Designing a minibinder against arsenate reductase

The binder covers a strongly charged patch on arsenate reductase from Gammaproteobacteria. On one side of the patch, a loop and the start of a helix present arginines and lysines. On the other, adjacent prolines lead into a helix bearing glutamates.

Target sequence: MSITIYHNPRCSKSRKTLELLEQAGVTPSIVEYLQTPPSAEATLRNARLIGVPVADLLRRGEDEFKNADDLPDLNDDSALALWLESHPKVIERPIVVDEAKDRAVIGRPPENVLELVGR

The starting binder has 65 residues in three helices: RRRLNLREVLRRFYREDPDAYYMYMYGDEYEDRFGDMGSPEYARYEAAYERAERAFERFLEKYLQ

A model of the two together, with the target as the first chain:
């Protein structure tokens, strides 16, 4: 099983999601997306696998989002995904991807991850 | 034995304990505003979040019995 988690250790839901994966016997690949921002291609794929537009992956309460003067059209997934490469704080977390089965969830609530591990 | 239907569990949790539901589902949206991890403000937020998490865990255990 090849699981990737886009993780923020400060985020309570991100920590709980990782805990649930570990309790299920999964050792995920951890991407600290604030240090290693996902590519636009990864963001587009992750949104598609979750089944949401990229706009649903935006943390709209972030000052970086609210104060942006270069924010793309919210209906333009490709432009948003590119914008997020340089604004990773705005990415909703945690995103969890089953790389082998091409499935993904957002761990909000964290228990969503249990769908990936056969629960 | 019940299969886990997370949407239904959350719907029932909301009806039983709406304050804990809102804290668990949405309470972390502003956690960046509570200062650094380890600060008194963050500690108060985290304690409240953990109480909501424990309330949900207890509810889930009862639901699955």
């Amino acid at each position: 099983m090849s699981i990737t988690i886009y993780h923020n250790p400060r985020c309570s839901k991100s920590r709980k999601t990782l805990e649930l994966l570990e309790q299920a016997g999964v050792t995920p690949s951890i991407v600290e997306y604030l240090q290693t921002p996902p590519s636009a291609e990864a963001t587009l794929r992750n949104a598609r696998l979750i089944g949401v537009p990229v706009a649903d992956l935006l943390r709209r309460g972030e000052d970086e989002f609210k104060n942006a003067d270069d924010l793309p059209d919210l209906n333009d997934d490709s432009a948003l995904a590119l914008w997020l490469e340089s604004h990773p704080k705005v990415i909703e977390r945690p995103i969890v991807v089953d790389e082998a089965k091409d499935r993904a969830v957002i761990g909000r609530p964290p228990e969503n991850v249990l769908e990936l591990v056969g629960r | 034995r019940r299969r886990l239907n997370l949407r239904e569990v959350l719907r029932r949790f909301y009806r039983e304990d709406p304050d804990a539901y809102y804290m668990y589902m949405y309470g972390d949206e502003y956690e960046d505003r509570f200062g650094d991890m380890g600060s008194p403000e963050y500690a108060r937020y985290e304690a409240a979040y953990e109480r909501a998490e424990r309330a949900f865990e207890r509810f889930l255990e009862k639901y699955l019995q």

Every structure and effect on binding here comes from computation, not experiment. Each variant is built on and compared with the reference, the best design so far.

The first variant changes tyrosine 45 to arginine and glutamate 57 to aspartate. The tyrosine hydrogen-bonds to target Ser12, and the glutamate forms a salt bridge with target Lys16. Introducing these mutations is predicted to lower binding. No reliable complex emerges. An arginine may be unwelcome beside this basic surface, and the shorter aspartate may fall short of the lysine, but the effects cannot be separated.

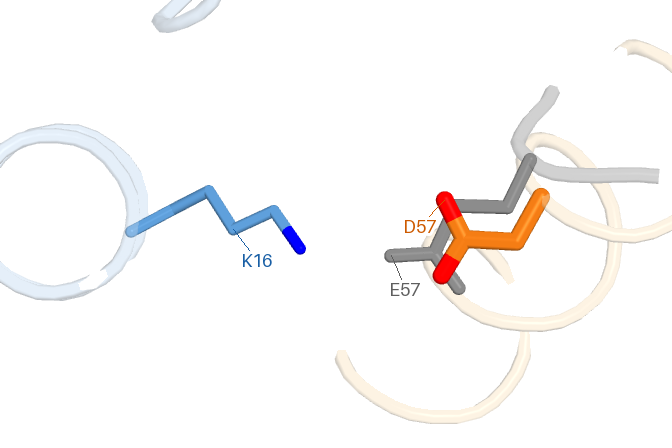
Glutamate 57 to aspartate beside target Lys16, with the old side chain gray, the new one orange and the target blue. Only one of the repeated predictions is pictured each time, with dashes for its possible hydrogen bonds; the description keeps to bonds found in a majority of the models.

Next come tyrosine 49 to phenylalanine and glutamate 53 to alanine. The tyrosine rests on target Ser12, while the glutamate lies against target Lys16 and pairs with its charge. With both mutations in place, the modelled binding is far better, and this variant becomes the reference. Binder Phe49 now covers target Ser12, Lys13 and Lys16, and Ala53 only grazes that last lysine. Binder Tyr45 settles against target Ser12, while binder Glu57 loses its salt bridge. Removing the hydroxyl and trimming the neighbor plausibly lets the ring lie along the lysines' hydrocarbon stems, though neither mutation is tested alone.

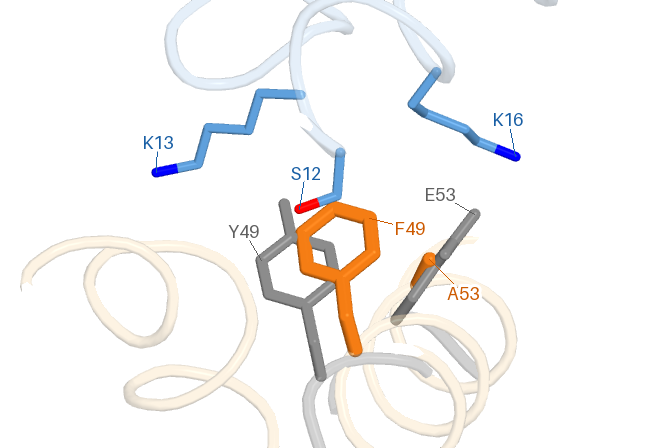
Tyrosine 49 to phenylalanine and glutamate 53 to alanine, with target Ser12, Lys13 and Lys16.

Leucine 4 to valine, aspartate 32 to isoleucine and leucine 60 to phenylalanine are tried together. The leucines lightly touch target Leu114 and Glu111, respectively, and the aspartate pairs with target Arg10 while sitting near the like charge of Glu62. Relative to the reference, this variant is expected to bind worse. Binder Phe60 gains packing against target Glu111 and Leu114, but Val4 and Ile32 in the binder make little or no contact. Target Arg10 loses its backbone hydrogen bonds from binder Glu31 and Gly35 and its packing with binder Tyr42, a broad loosening that may outweigh the gain.

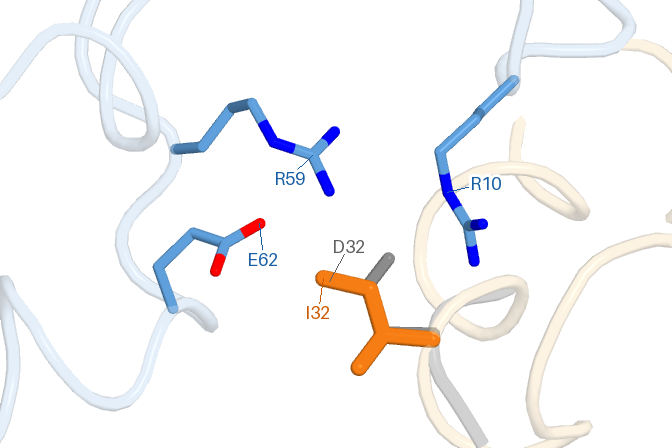
Aspartate 32 to isoleucine, with target Arg10, Arg59 and Glu62.

Another variant combines leucine 6 to isoleucine with glutamate 31 to aspartate. The leucine contacts target Pro109, Glu111 and Asn112. The glutamate hydrogen-bonds with target Arg10 and Ser12, lies against Cys11 and forms a salt bridge with Arg93. Introducing the pair leaves predicted binding about the same, and the reference stays. Binder Ile6 keeps the leucine's partners and adds target Glu115, whereas binder Asp31 hardly reaches target Arg10, which also loses its salt bridge to binder Asp32. Gains and losses may cancel.

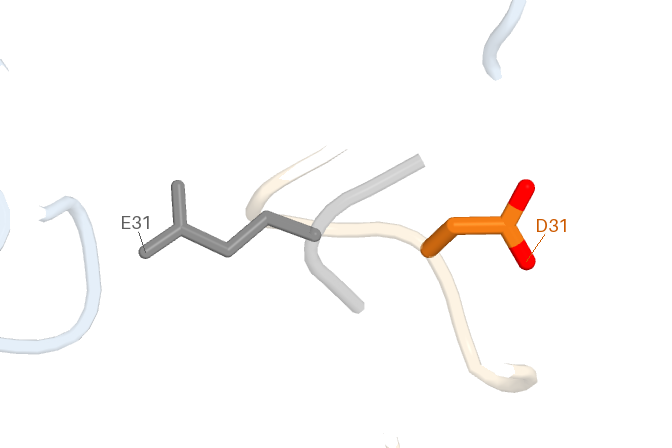
Glutamate 31 to aspartate, with the old binder laid onto the new pose.

The next mutations are leucine 6 to phenylalanine, glutamate 46 to histidine and phenylalanine 49 to leucine. The leucine lies against target Pro109, Glu111 and Asn112, the glutamate pairs with target Arg15, and the phenylalanine covers target Ser12, Lys13 and Lys16. With these in place, the target is predicted to be engaged far worse. The binder cannot be placed with confidence, so crowding at position 6, a lost charge pair and a lost ring are only candidate causes.

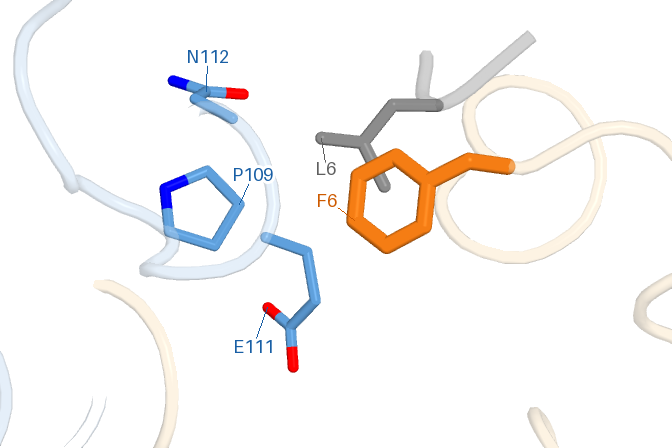
Leucine 6 to phenylalanine, with target Pro109, Glu111 and Asn112.

Tyrosine 24 to tryptophan comes with tyrosine 42 to isoleucine. Binder Tyr24 lies across target Pro109, Pro110 and Glu111, hydrogen-bonding to that glutamate and, through its backbone, to target Lys13. Binder Tyr42 rests on target Arg10 and hydrogen-bonds to its backbone and to target Arg15. Relative to the reference, computed binding is far worse. There is no dependable pose to inspect, but both replacements change the shape and remove a hydroxyl, which may undo a close fit.

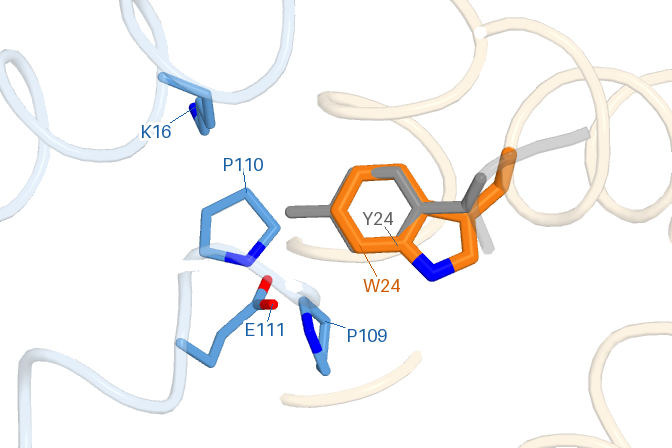
Tyrosine 24 to tryptophan, with target Lys16, Pro109, Pro110 and Glu111.

Tyrosine 24 to glutamine is paired with glycine 35 to aspartate. The tyrosine covers the target's prolines, and the glycine's backbone hydrogen-bonds to target Arg10. Introducing both is expected to lower binding sharply. The modelled placement is uncertain. Glutamine can hydrogen-bond but offers the prolines no ring, and aspartate may restrict a loop shape that glycine allows.

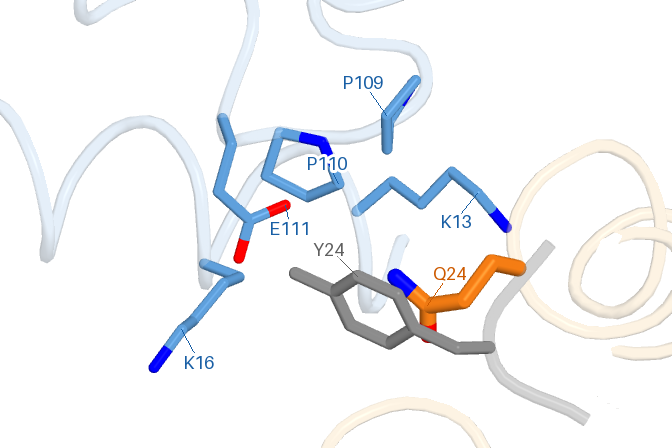
Tyrosine 24 to glutamine, with target Lys13, Lys16 and Pro109 through Glu111.

Leucine 6 to valine and tyrosine 24 to arginine both alter residues that touch target Pro109 and Glu111. With them in place, predicted binding is far weaker than the reference's. No convincing complex forms in the model. Arginine could in principle pair with the glutamate, but it also brings positive charge near the target's lysines, and valine has less reach than leucine.

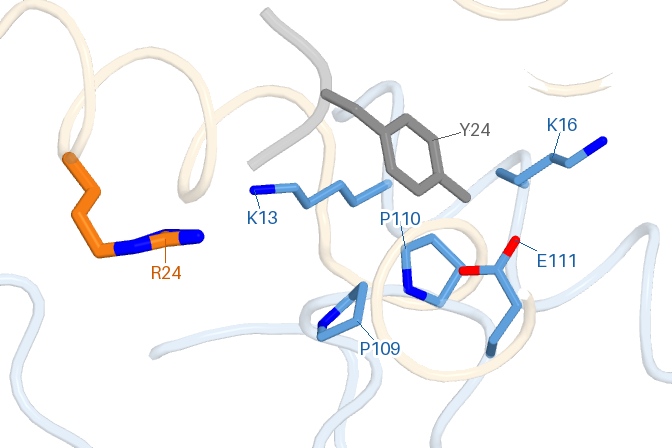
Tyrosine 24 to arginine, laid onto the earlier design's pose, with target Lys13, Lys16 and Pro109 through Glu111.

The following variant carries leucine 6 to arginine, aspartate 28 to tyrosine and tyrosine 45 to glycine. The leucine contacts target Pro109, Glu111 and Asn112, the aspartate forms salt bridges with target Lys13 and Arg108, and the tyrosine touches and hydrogen-bonds to target Ser12. Relative to the reference, it is predicted to bind far worse. Binder Arg6 only brushes target Glu111 and Leu114, and the other new residues hold no lasting contact. A new salt bridge from binder Glu29 to target Arg59 apparently cannot offset such widespread losses.

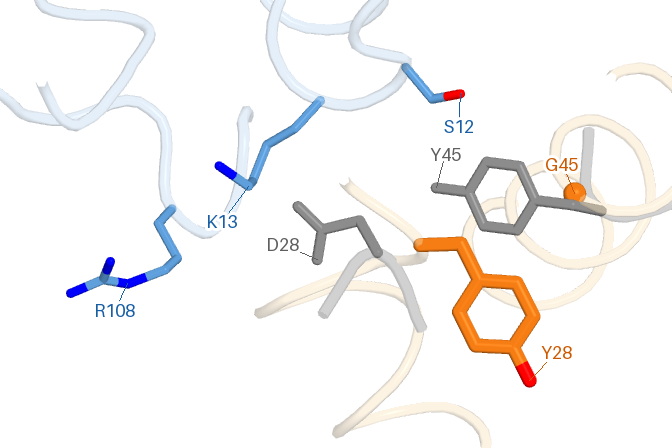
Aspartate 28 to tyrosine and tyrosine 45 to glycine, with target Ser12, Lys13 and Arg108.

Tyrosine 24 to serine and aspartate 32 to lysine replace the ring on the target's prolines and an acid paired with target Arg10. Introducing them greatly lowers computed binding. No trustworthy pose results. Serine is probably too short to stand in for tyrosine despite its hydroxyl, and lysine may be repelled by the target's arginines.

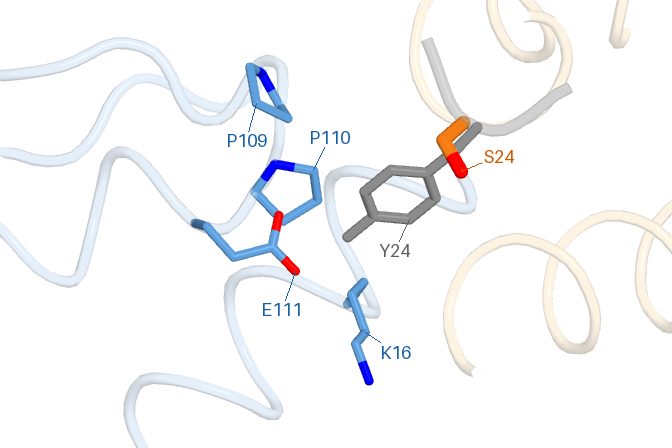
Tyrosine 24 to serine, laid onto the earlier design's pose, with target Lys16 and Pro109 through Glu111.

Next are arginine 2 to leucine, tyrosine 30 to alanine and phenylalanine 34 to leucine. The first two residues have no stable contact with the target, and the phenylalanine just reaches target Arg10. With these mutations in place, the target is predicted to be engaged better, and all three pass into the new reference. The backbone of binder Leu34 now hydrogen-bonds to target Arg10, while binder Leu2 and Ala30 stay out of contact. The loop may sit better around the arginine, but no single mutation can be credited.

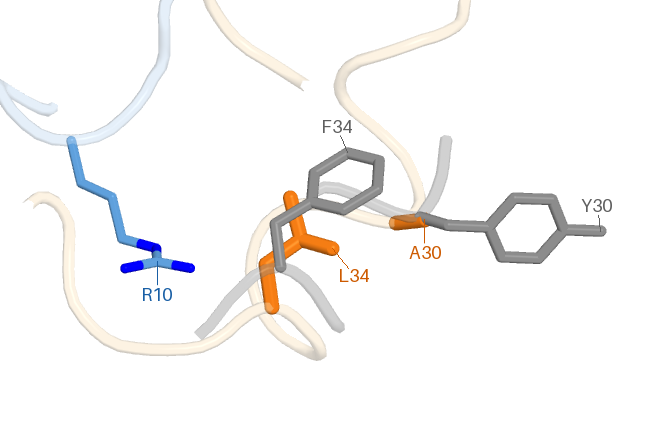
Phenylalanine 34 to leucine and tyrosine 30 to alanine, with target Arg10.

Tyrosine 24 to leucine is combined with methionine 37 to glutamate. The tyrosine spans target Pro109 through Glu111, and the methionine leans on target Arg10. Relative to the reference, the variant is expected to bind far worse. Binder Glu37 keeps that contact and adds a salt bridge to the arginine, but binder Leu24 touches only target Pro109, and the hydrogen bond to Glu111 is gone. Binder Glu31 also loses its bonds to target Arg10 and Arg93. New charge pairs, here and elsewhere, seem a poor exchange for the tyrosine's fit.

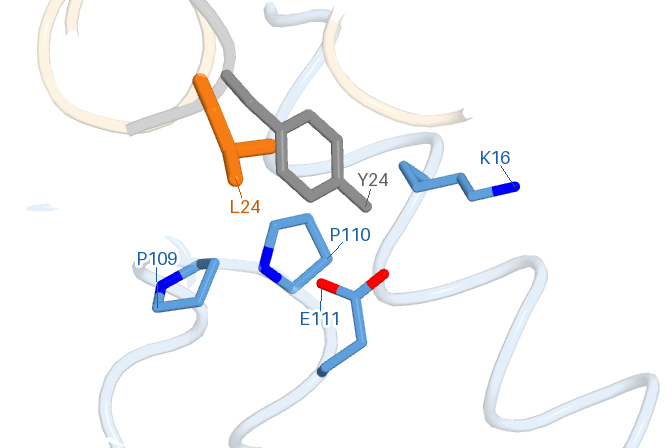
Tyrosine 24 to leucine, with target Lys16, Pro109, Pro110 and Glu111.

Leucine 10 to valine and phenylalanine 13 to methionine both fall in the binder's first helix. The leucine touches target Pro109, and the phenylalanine has no regular target partner. Introducing them is predicted to raise binding, and this variant becomes the reference. Binder Val10 still touches the proline, and Met13 remains off the interface. Binder Phe56 gains contact with the proline as binder Leu6 loses it, binder Leu60 meets target Glu111, and binder Glu57 regains its salt bridge with target Lys16. The benefit may be indirect, with repacking between helices bringing the third helix closer to the target.

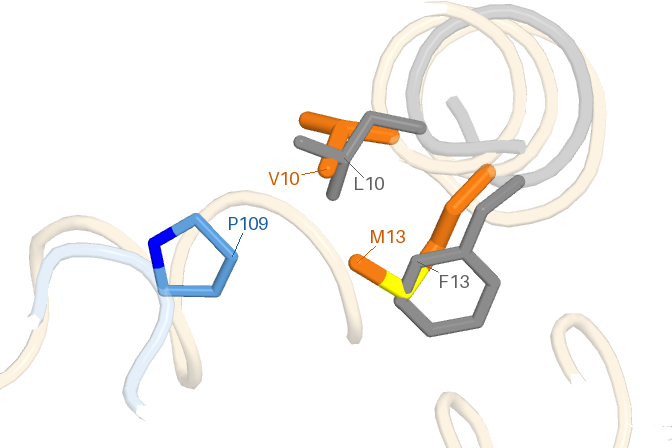
Leucine 10 to valine and phenylalanine 13 to methionine, with target Pro109.

Valine 9 to threonine and glutamate 29 to alanine change residues that make no persistent target contact. With both in place, modelled binding is far worse. Binder Thr9 stays clear of the target, and binder Ala29 skims target Arg59. Binder Leu6, Tyr26 and Asp28 lose packing against target Asn112, Arg108 and Lys13, respectively, while other contacts appear. These shifts do not clearly explain so large a drop.

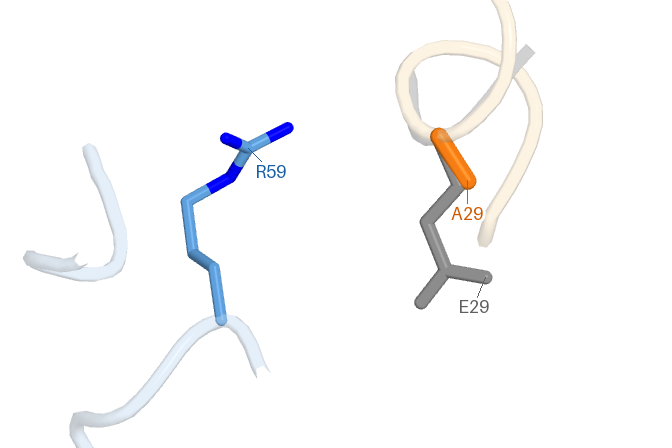
Glutamate 29 to alanine, with target Arg59.

Tyrosine 24 to histidine and tyrosine 42 to tryptophan exchange the rings that meet target Pro109 through Glu111 on one side and target Arg10 and Arg15 on the other. Relative to the reference, the pair is predicted to bind far worse. The binder finds no well-defined position, which suggests that aromatic character alone is not enough at one or both sites.

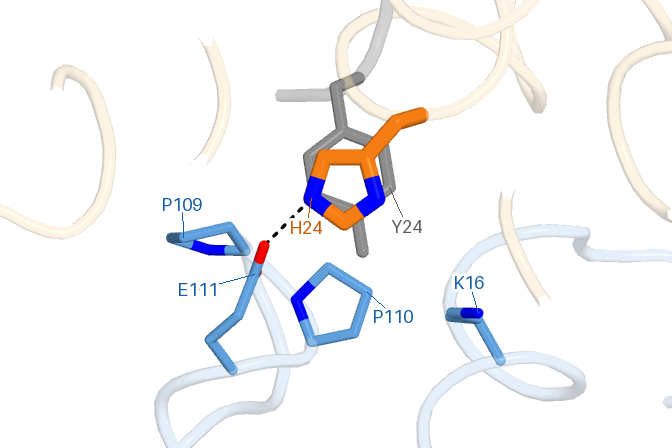
Tyrosine 24 to histidine, with target Lys16, Pro109, Pro110 and Glu111.

Phenylalanine 49 to methionine comes with phenylalanine 56 to aspartate. The first ring covers target Ser12, Lys13 and Lys16, and the second lies on target Pro109 and Glu111. Introducing these mutations is expected to weaken binding greatly. The pose is too uncertain to give contacts. Aspartate would put an acid beside the target's glutamate, and methionine may lack the flat face that suits the lysine stems.

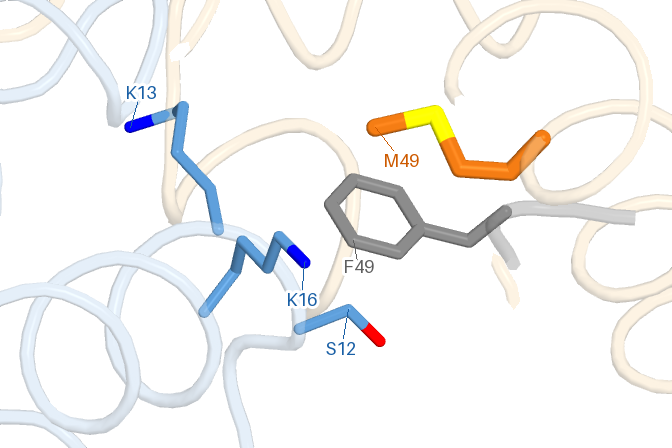
Phenylalanine 49 to methionine, laid onto the earlier design's pose, with target Ser12, Lys13 and Lys16.

Glycine 35 to proline is paired with tyrosine 45 to alanine. The glycine's backbone hydrogen-bonds to target Arg10, and the tyrosine now only grazes target Ser12. With these in place, the target is engaged far worse in the prediction. Binder Pro35 keeps the backbone bond, binder Ala45 is out of contact, and binder Asp28 loses a salt bridge with target Arg59. Proline may strain the loop, or the tyrosine may support the fold, but the contacts leave the cause open.

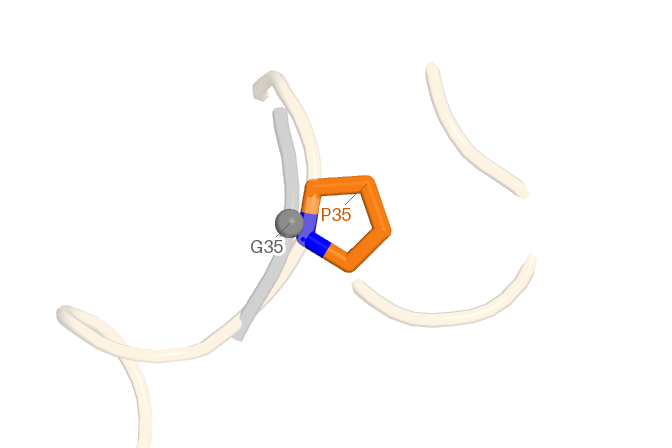
Glycine 35 to proline in the binder.

The best design overall carries arginine 2 to leucine, leucine 10 to valine, phenylalanine 13 to methionine, tyrosine 30 to alanine, phenylalanine 34 to leucine, tyrosine 49 to phenylalanine and glutamate 53 to alanine. It is predicted to bind far better than the starting design, with a confidently modelled interface.

Final sequence: RLRLNLREVVRRMYREDPDAYYMYMYGDEAEDRLGDMGSPEYARYEAAFERAARAFERFLEKYLQ

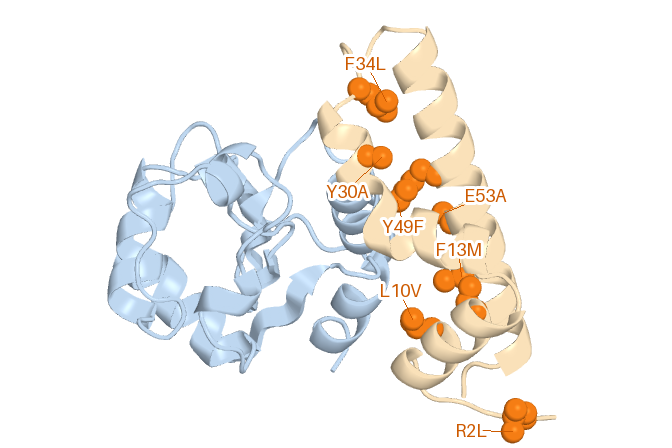
The final complex, with the target pale blue, the binder pale orange and side chains that differ from the start as orange spheres.

The predictions favor a binder that sets acids against the target's basic residues and nonpolar surfaces against its prolines and lysine stems. Around target Pro109 through Asn112, they favor tyrosine at binder position 24, supported by Leu6, Val10, Met25, Phe56 and Leu60. Every variant replacing that tyrosine fares far worse, although each carries another mutation too. Beside target Lys13 and Lys16, they favor phenylalanine at binder position 49 together with a small residue at 53.

Binder Asp28 is the center of the modelled charge network, pairing with target Lys13, Arg59, Arg93 and Arg108, and acids at binder positions 32, 46 and 57 extend it. Target Arg10 is held by the binder's backbone at 31, 34 and 35 and by binder Met37 and Tyr42. With the caution that mutations come in groups, the predictions argue against new positive charges at the interface, an acid at binder position 56, and replacing binder Gly35, Tyr42 or Tyr45. They favor a close fit over simply adding salt bridges, and they respond in both directions to residues that hardly touch the target.